# Mutating a minibinder against RimI

The target was the bacterial ribosomal protein S18 acetylase RimI.

Target sequence: MTIREATLQDAAAVAVLFDAYRIHYEQAPDLPGAEAFIADRIRNRESVIYLAEEGEELLGFVQLYPLFTSVGMQRAWVLNDLYVWEQYRNTGVGRALIDAAKALAQSTNAKWIMLQTHNDNVNAQALYEKTGFEKDDIYYYYYLSV

Starting binder: MSEEERRARKIEASKTFLREELGVSEDEIERLVDQVAGLSDPARALIQQARGLVKDEGQREDFRAFLRRLSQ

A model of the two together, with the target as the first chain:
């Protein structure tokens, strides 16, 4: 198993995993939209995507969005998407992808990586806690619909 | 062999794998092919769809053998 950064040539293959991830979160299938979204993020340098691969086959991916912490005047990252084919979960793929995210944060002198996970996703929570994430209990998120 | 012929061969081999090794119906195979047809790399996307349908260790080994045949 190899971890590497995605390029535009990977957009179609990543789109299959990304659409499966979206469907898991009850979105309608949309492979053309998924590919366009992934390609745009890569083309515009709006995300960093790591792939877990075995040969030409993708086992999973992680997508990070860049951020800053203004008070610290420092880079930060959002681990926004992490998806592994169900049949490859609990085989170390998720941890390897998180390790790549940690290496990115270190190499960019980032202060932290943040993420959200659904409160009933106990498997994801266990993975994040085992890899060093701490659950926050201080801040509220406010949303304004536009 | 042209790049177009190579892609077509990968698509047909993937359909055969879906049908014969995973037991996917013809209607569903056609739906999967239609879903990837407009993507930048339909052949690779179809291979990824087939991977997503592999469930057990026997099917994983069959899929690895399939990938090896494609690289020849």
């Amino acid at each position: 198993m190899t971890i590497r950064e995605a390029t535009l040539q990977d957009a179609a293959a990543v789109a299959v995993l990304f659409d499966a991830y979206r469907i898991h979160y009850e979105q309608a299938p949309d492979l053309p939209g998924a590919e366009a979204f992934i390609a745009d993020r890569i083309r515009n340098r709006e995300s960093v995507i790591y792939l877990a691969e075995e040969g030409e086959e993708l086992l999973g991916f992680v997508q990070l969005y860049p951020l800053f912490t203004s008070v610290g005047m420092q880079r930060a990252w959002v681990l926004n998407d992490l998806y592994v084919w169900e049949q490859y979960r609990n085989t170390g793929v998720g941890r390897a992808l998180i390790d790549a995210a940690k290496a990115l944060a270190q190499s960019t002198n980032a202060k932290w990586i943040m993420l959200q996970t659904h409160n009933d996703n106990v498997n994801a929570q266990a993975l994040y806690e085992k890899t060093g994430f701490e659950k926050d209990d201080i801040y509220y998120y406010y949303y304004l619909s536009v | 062999m042209s790049e177009e012929e190579r892609r077509a061969r990968k698509i047909e081999a993937s359909k055969t794998f879906l049908r014969e090794e995973l037991g996917v119906s013809e209607d569903e195979i056609e739906r999967l092919v239609d879903q990837v047809a407009g993507l930048s790399d339909p052949a690779r996307a179809l291979i990824q769809q087939a991977r997503g349908l592999v469930k057990d260790e026997g099917q994983r080994e069959d899929f690895r053998a399939f990938l090896r045949r494609l690289s020849q």

Every complex described here was modeled, and every binding outcome is a prediction from those models rather than a measurement.

1. Q48->L, in helix 3 of the binder, was predicted to impair binding severely. In the starting design, which served as the reference, Q48 lay against target A13, V16 and L58 and hydrogen-bonded to the L58 backbone. The variant could not be placed reliably on RimI, leaving the cause uncertain, and it was dropped.

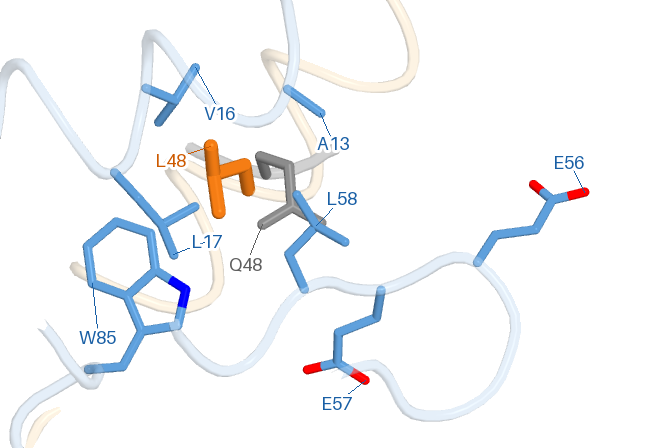
Q48->L overlaid on the reference pose near target A13, V16 and L58, with the old side chain gray, the new one orange and target residues blue. Dashes in these pictures mark polar contacts in a single prediction; the discussion ignores those that don't recur across predictions.

2. R60->K, in helix 4, was predicted to be very harmful and was discarded. The arginine had rested against target Y88. Lysine keeps the charge but lacks the flat guanidinium group that suits an aromatic ring, a tentative explanation since the variant had no trustworthy pose.

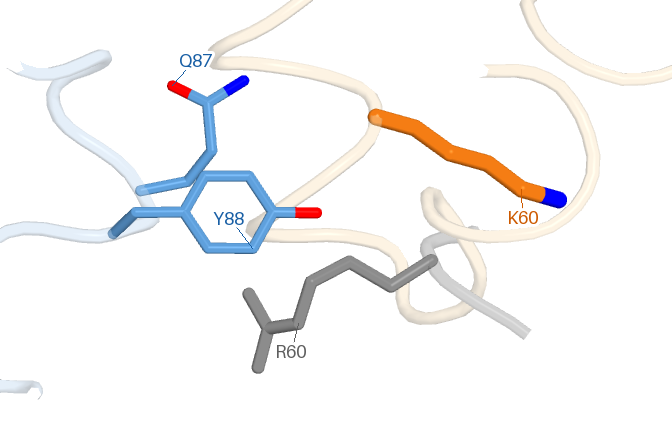
R60->K overlaid on the reference pose, beside target Q87 and Y88.

3. For G52->Q, in helix 3, the prediction was essentially no change, so the reference stood. Glutamine reached target W85, which glycine had only grazed, and new contacts formed with target E56. Meanwhile, binder R51 lost its hydrogen bonds to target Q87 and Y88, and binder V54 its bond to Q87, perhaps cancelling the gains.

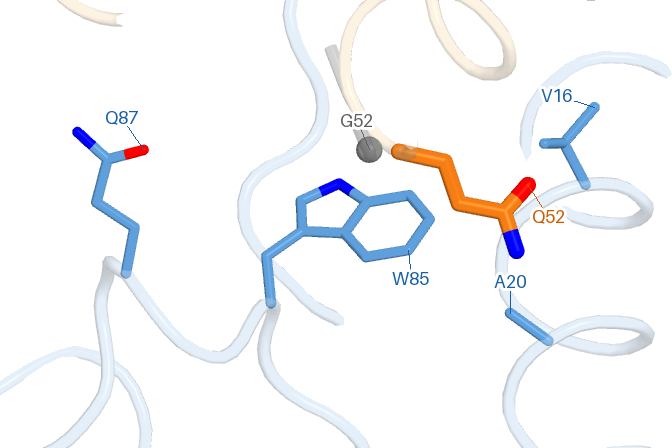
G52->Q with target W85 and Q87.

4. S14->L was predicted to improve binding and became the reference. Neither residue at this helix 1 position made lasting contact with RimI, so the effect was probably indirect, perhaps through leucine's preference for helices. Binder R44 and Q48 gained hydrogen bonds to the backbones of target Q9 and E56, respectively, and binder I47 met E56, although binder R51 lost its bond to target Q87.

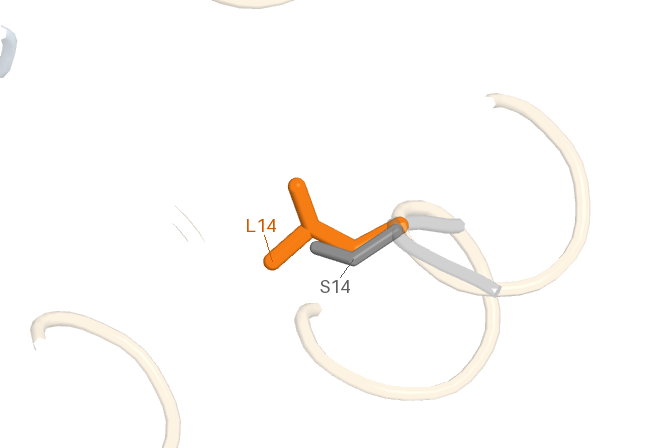
S14->L, with no target residue near enough to show.

5. Together, G52->Q + S71->A were predicted to be helpful, and both joined L14 in the reference. Q52 settled against target W85 as binder R51 left it, while position 71, in helix 4, stayed off the interface. G52->Q alone had been neutral before L14 was present, so the gain cannot be assigned to either mutation.

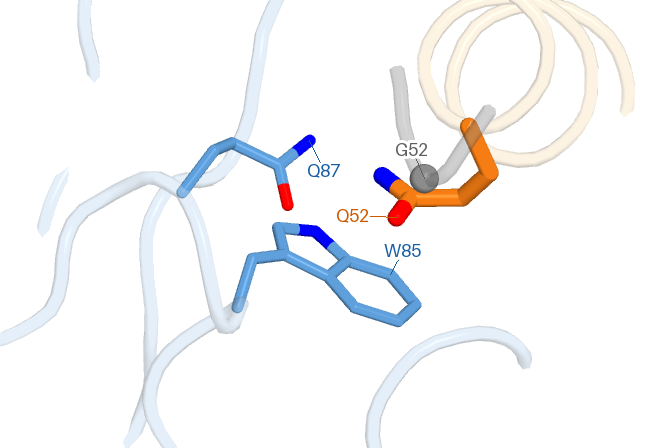
G52->Q beside target W85 and Q87.

6. I47->M, in helix 3, was predicted to impair binding sharply and was rejected. Both side chains touched target E56, and the only contact lost was between binder Q48 and target L17. The contacts do not explain so large an effect.

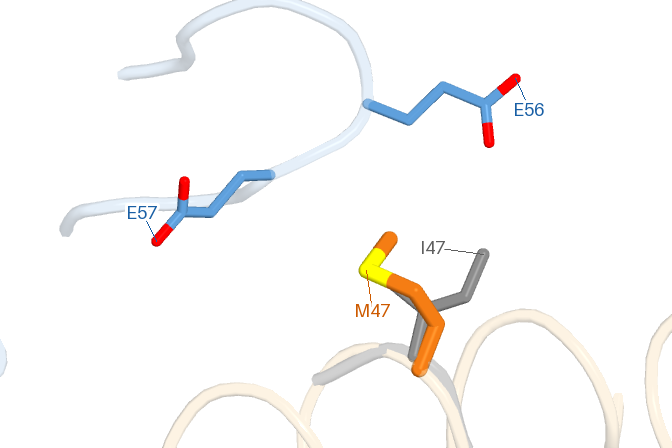
I47->M with target E56 and E57.

7. Q48->L + Q52->V was predicted to be harmless but offered no gain, and was not kept. L48 held on to target A13, V16 and L58 without glutamine's hydrogen bonds, and V52 lost target W85. Binder R51 returned to W85 and binder R44 formed a salt bridge with target E53, possibly compensating. Given variant 1, tolerance for L48 appeared to depend on the rest of the binder.

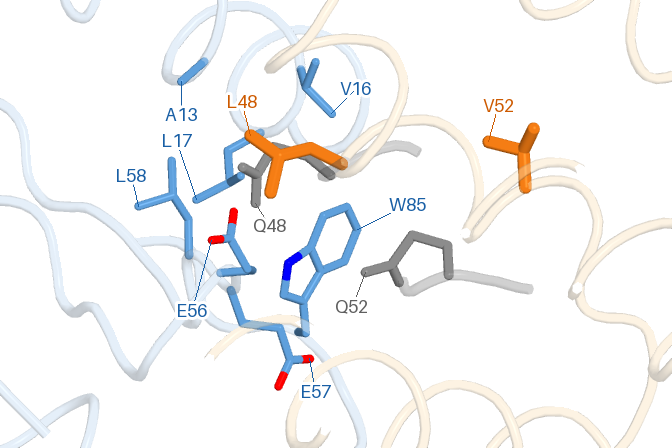
Q48->L + Q52->V with target A13, V16, L58 and W85.

8. R64->I left predicted binding about where it was, and the reference kept its arginine. This helix 4 residue had only brushed target E54 and E57, so there was probably little to lose when isoleucine made no stable contact.

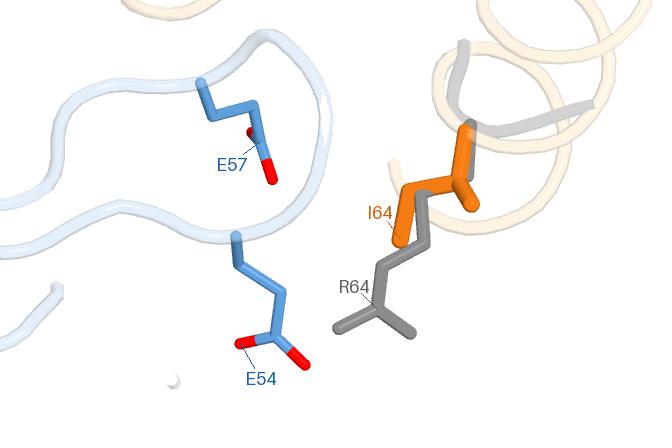
R64->I near target E54 and E57.

9. The pair R44->S + L67->K was predicted to be harmful and was set aside. In helix 3, serine gave up arginine's salt bridge to target D10 and hydrogen bond to the target Q9 backbone. In helix 4, lysine turned a packing contact with target E57 into a salt bridge. The losses at position 44 seem the likelier cause, though neither mutation was tried alone.

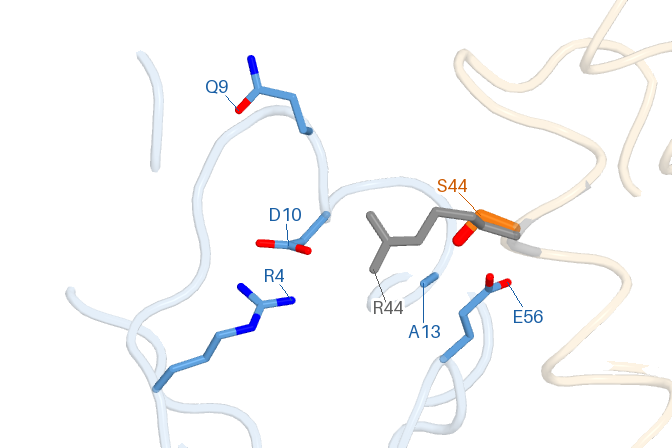
R44->S with target Q9, D10 and A13.

10. Q48->V was predicted to be neutral, leaving the reference unchanged. Valine preserved contact with target A13, V16 and L58, but its side chain could not hydrogen-bond to the target backbone. New salt bridges, from binder R44 to target E53 and from binder R60 and R64 to target E57, may have made up the difference.

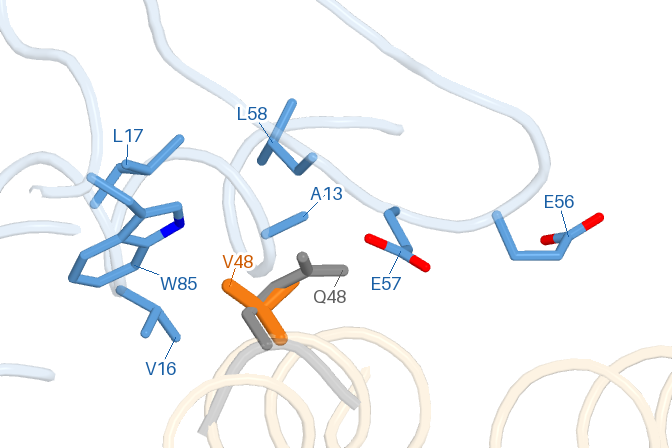
Q48->V among target A13, V16, L17 and L58.

11. Q49->I, in helix 3, was predicted to improve binding greatly and was carried into the reference. Both residues lay against target V16, so the partner stayed the same while the chemistry changed. A branched hydrocarbon plausibly covers valine better than a polar amide, which is costly to remove from water.

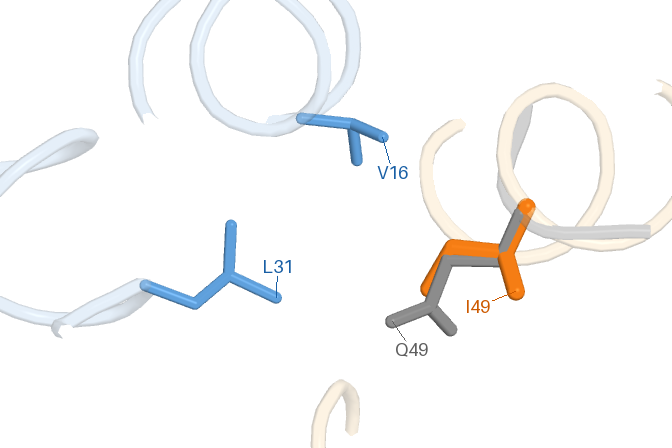
Q49->I with target V16 and L31.

12. With Q48->D, binding was predicted to be badly impaired, and glutamine stayed. Aspartate retained only target V16, losing A13, L17 and L58 along with the hydrogen bonds to the target backbone. Since valine had been tolerated without those bonds, the likelier problem was a negative charge in a nonpolar patch beside target E56 and E57.

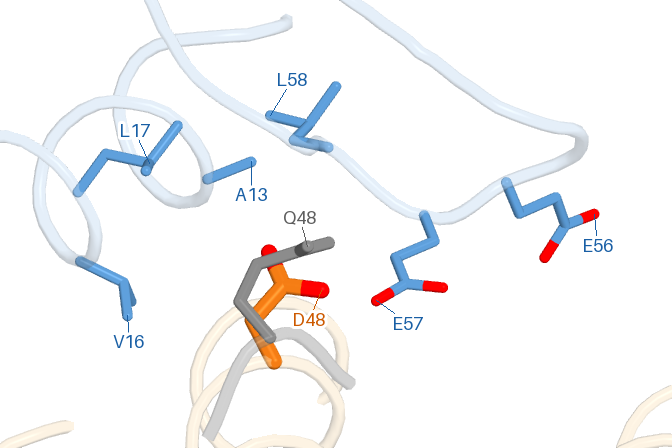
Q48->D with target A13, V16, E56 and L58.

13. L39->D + Q52->M was predicted to be very harmful and was discarded. In the reference, the binder's loop residue L39 nestled against target A12, L31 and E35, while Q52 touched target W85 and by now hydrogen-bonded to target Q87. The variant gave no dependable pose. Aspartate might have been repelled by E35, but its effect was not isolated.

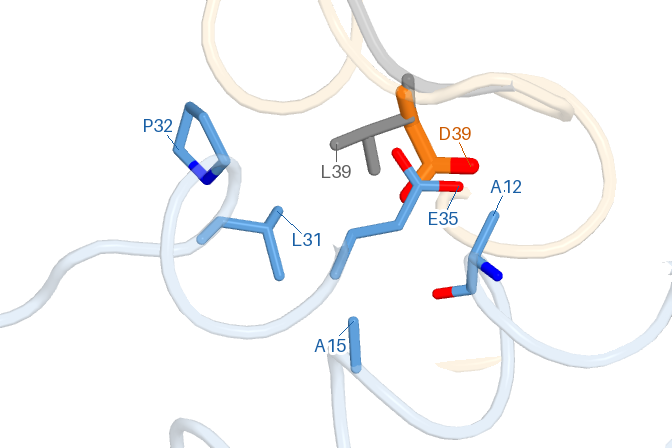
L39->D overlaid on the reference pose, near target A12, L31 and E35.

14. S40->A, in the same loop, was predicted to impair binding, so serine remained. It had hydrogen-bonded to target E35 through both backbone and side chain. Alanine kept only the backbone bond, suggesting that the hydroxyl was a useful partner for the glutamate.

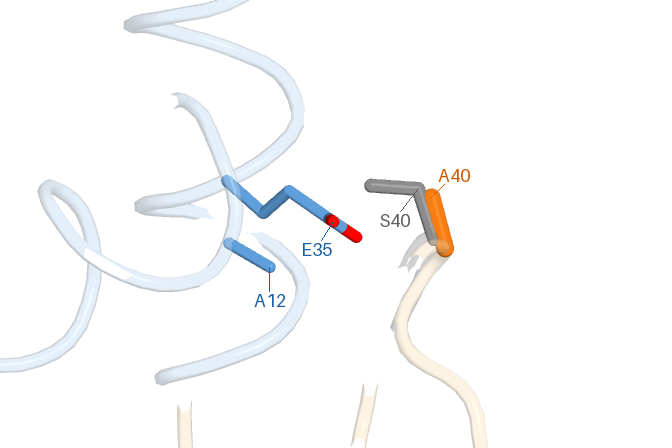
S40->A with target A12 and E35.

15. R7->S + I49->M was predicted to be harmless, with no advantage over the reference, and was not adopted. Position 7, in helix 1, had no persistent contact with RimI either way. Methionine still covered target V16, consistent with a preference for a sizeable nonpolar side chain there.

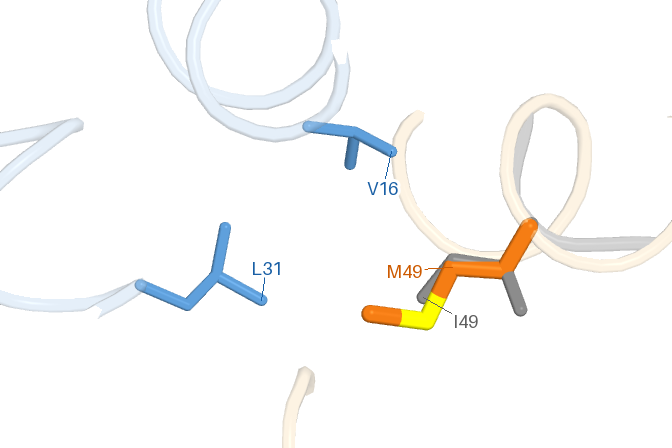
I49->M with target V16 and L31.

16. I49->V was predicted to be harmful, and isoleucine stayed. Valine still touched target V16 but is one carbon smaller and probably covered it less fully. Size seemed to matter here as well as hydrophobicity.

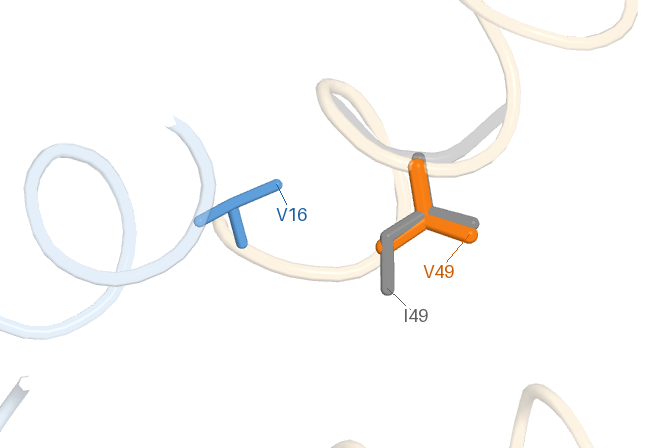
I49->V beside target V16.

17. On its own, Q52->M was predicted to impair binding and was rejected. Methionine maintained contact with target W85 but lost the hydrogen bond to target Q87, pointing to a role for the amide in this reference. A salt bridge that binder R64 now made with target E54 also disappeared. The penalty was smaller than in variant 13, implying that L39->D had added damage there.

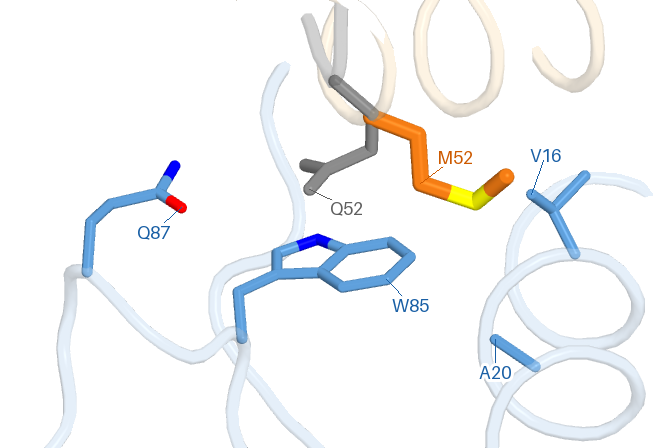
Q52->M with target W85 and Q87.

18. L39->G + R64->H was predicted to impair binding heavily, and neither mutation was kept. Glycine lost target A12 and L31 and scarcely reached E35. Histidine traded the salt bridge to target E54 for a hydrogen bond to target E57, and binder Q52 lost its bond to target Q87. Removing the leucine may have mattered most, as variant 13 would suggest, but H64 could have contributed.

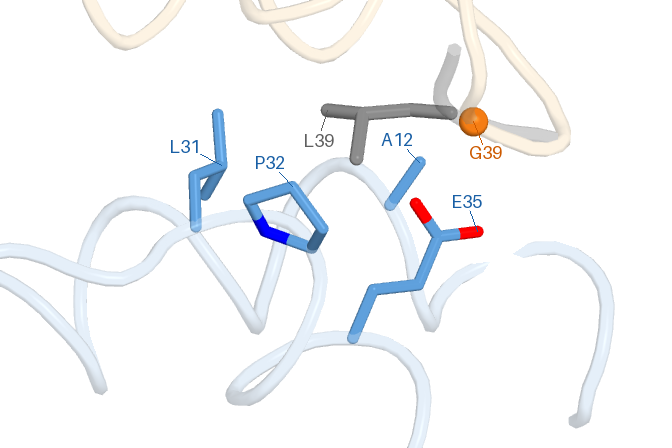
L39->G with target A12, L31, P32 and E35.

19. Q52->L + E57->K was predicted to be harmful and was dropped. Like methionine, leucine touched target W85 without hydrogen-bonding to target Q87. The binder's own position 57, in helix 4, stayed clear of RimI. New hydrogen bonds from binder V54 to target Q87 and binder R64 to target Y88 apparently did not compensate. The result resembled variant 17, although the charge reversal could also have played a part.

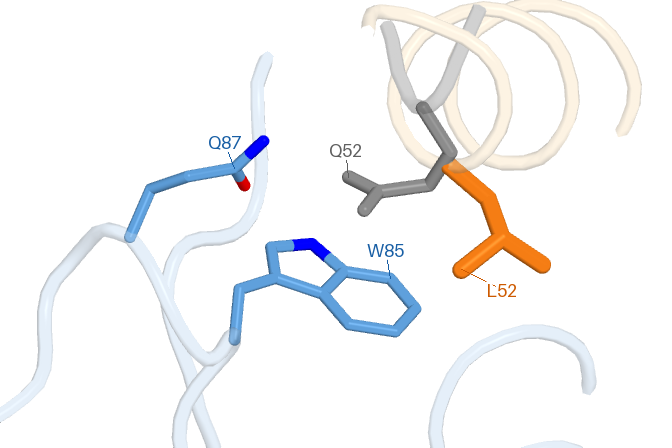
Q52->L with target W85 and Q87.

The best design was variant 11, carrying S14->L + Q49->I + G52->Q + S71->A. It had a confidently modeled interface and was predicted to bind far better than the starting binder.

Final binder: MSEEERRARKIEALKTFLREELGVSEDEIERLVDQVAGLSDPARALIQIARQLVKDEGQREDFRAFLRRLAQ

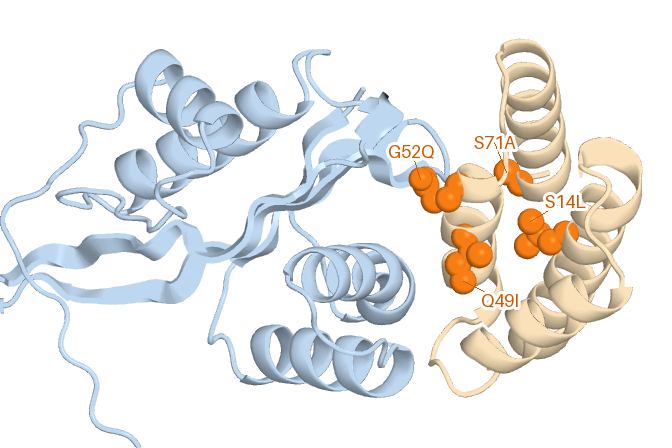
The final complex, with RimI pale blue, the binder pale orange and side chains that differ from the start as orange spheres.

Against RimI, the predictions favored a binder whose helix 3 covers the nonpolar surface around target A13, V16 and L58. Binder position 49 called for a sizeable hydrophobic side chain: isoleucine beat glutamine and valine, and methionine appeared acceptable. Glutamine suited position 48, where valine was also tolerated and leucine depended on context. In the best design, glutamine at 52 both touched target W85 and hydrogen-bonded to target Q87.

Around that center, the models favored keeping binder L39 against target A12 and L31, the binder S40 hydroxyl on target E35, binder I47 by target E56, binder R60 on target Y88 and probably binder R44 on target D10. Leucine at binder position 14 helped from outside the interface. The predictions argued against aspartate at 48, methionine at 47 or 52, lysine at 60 and alanine at 40, and, on the evidence of paired mutations, against aspartate or glycine at 39.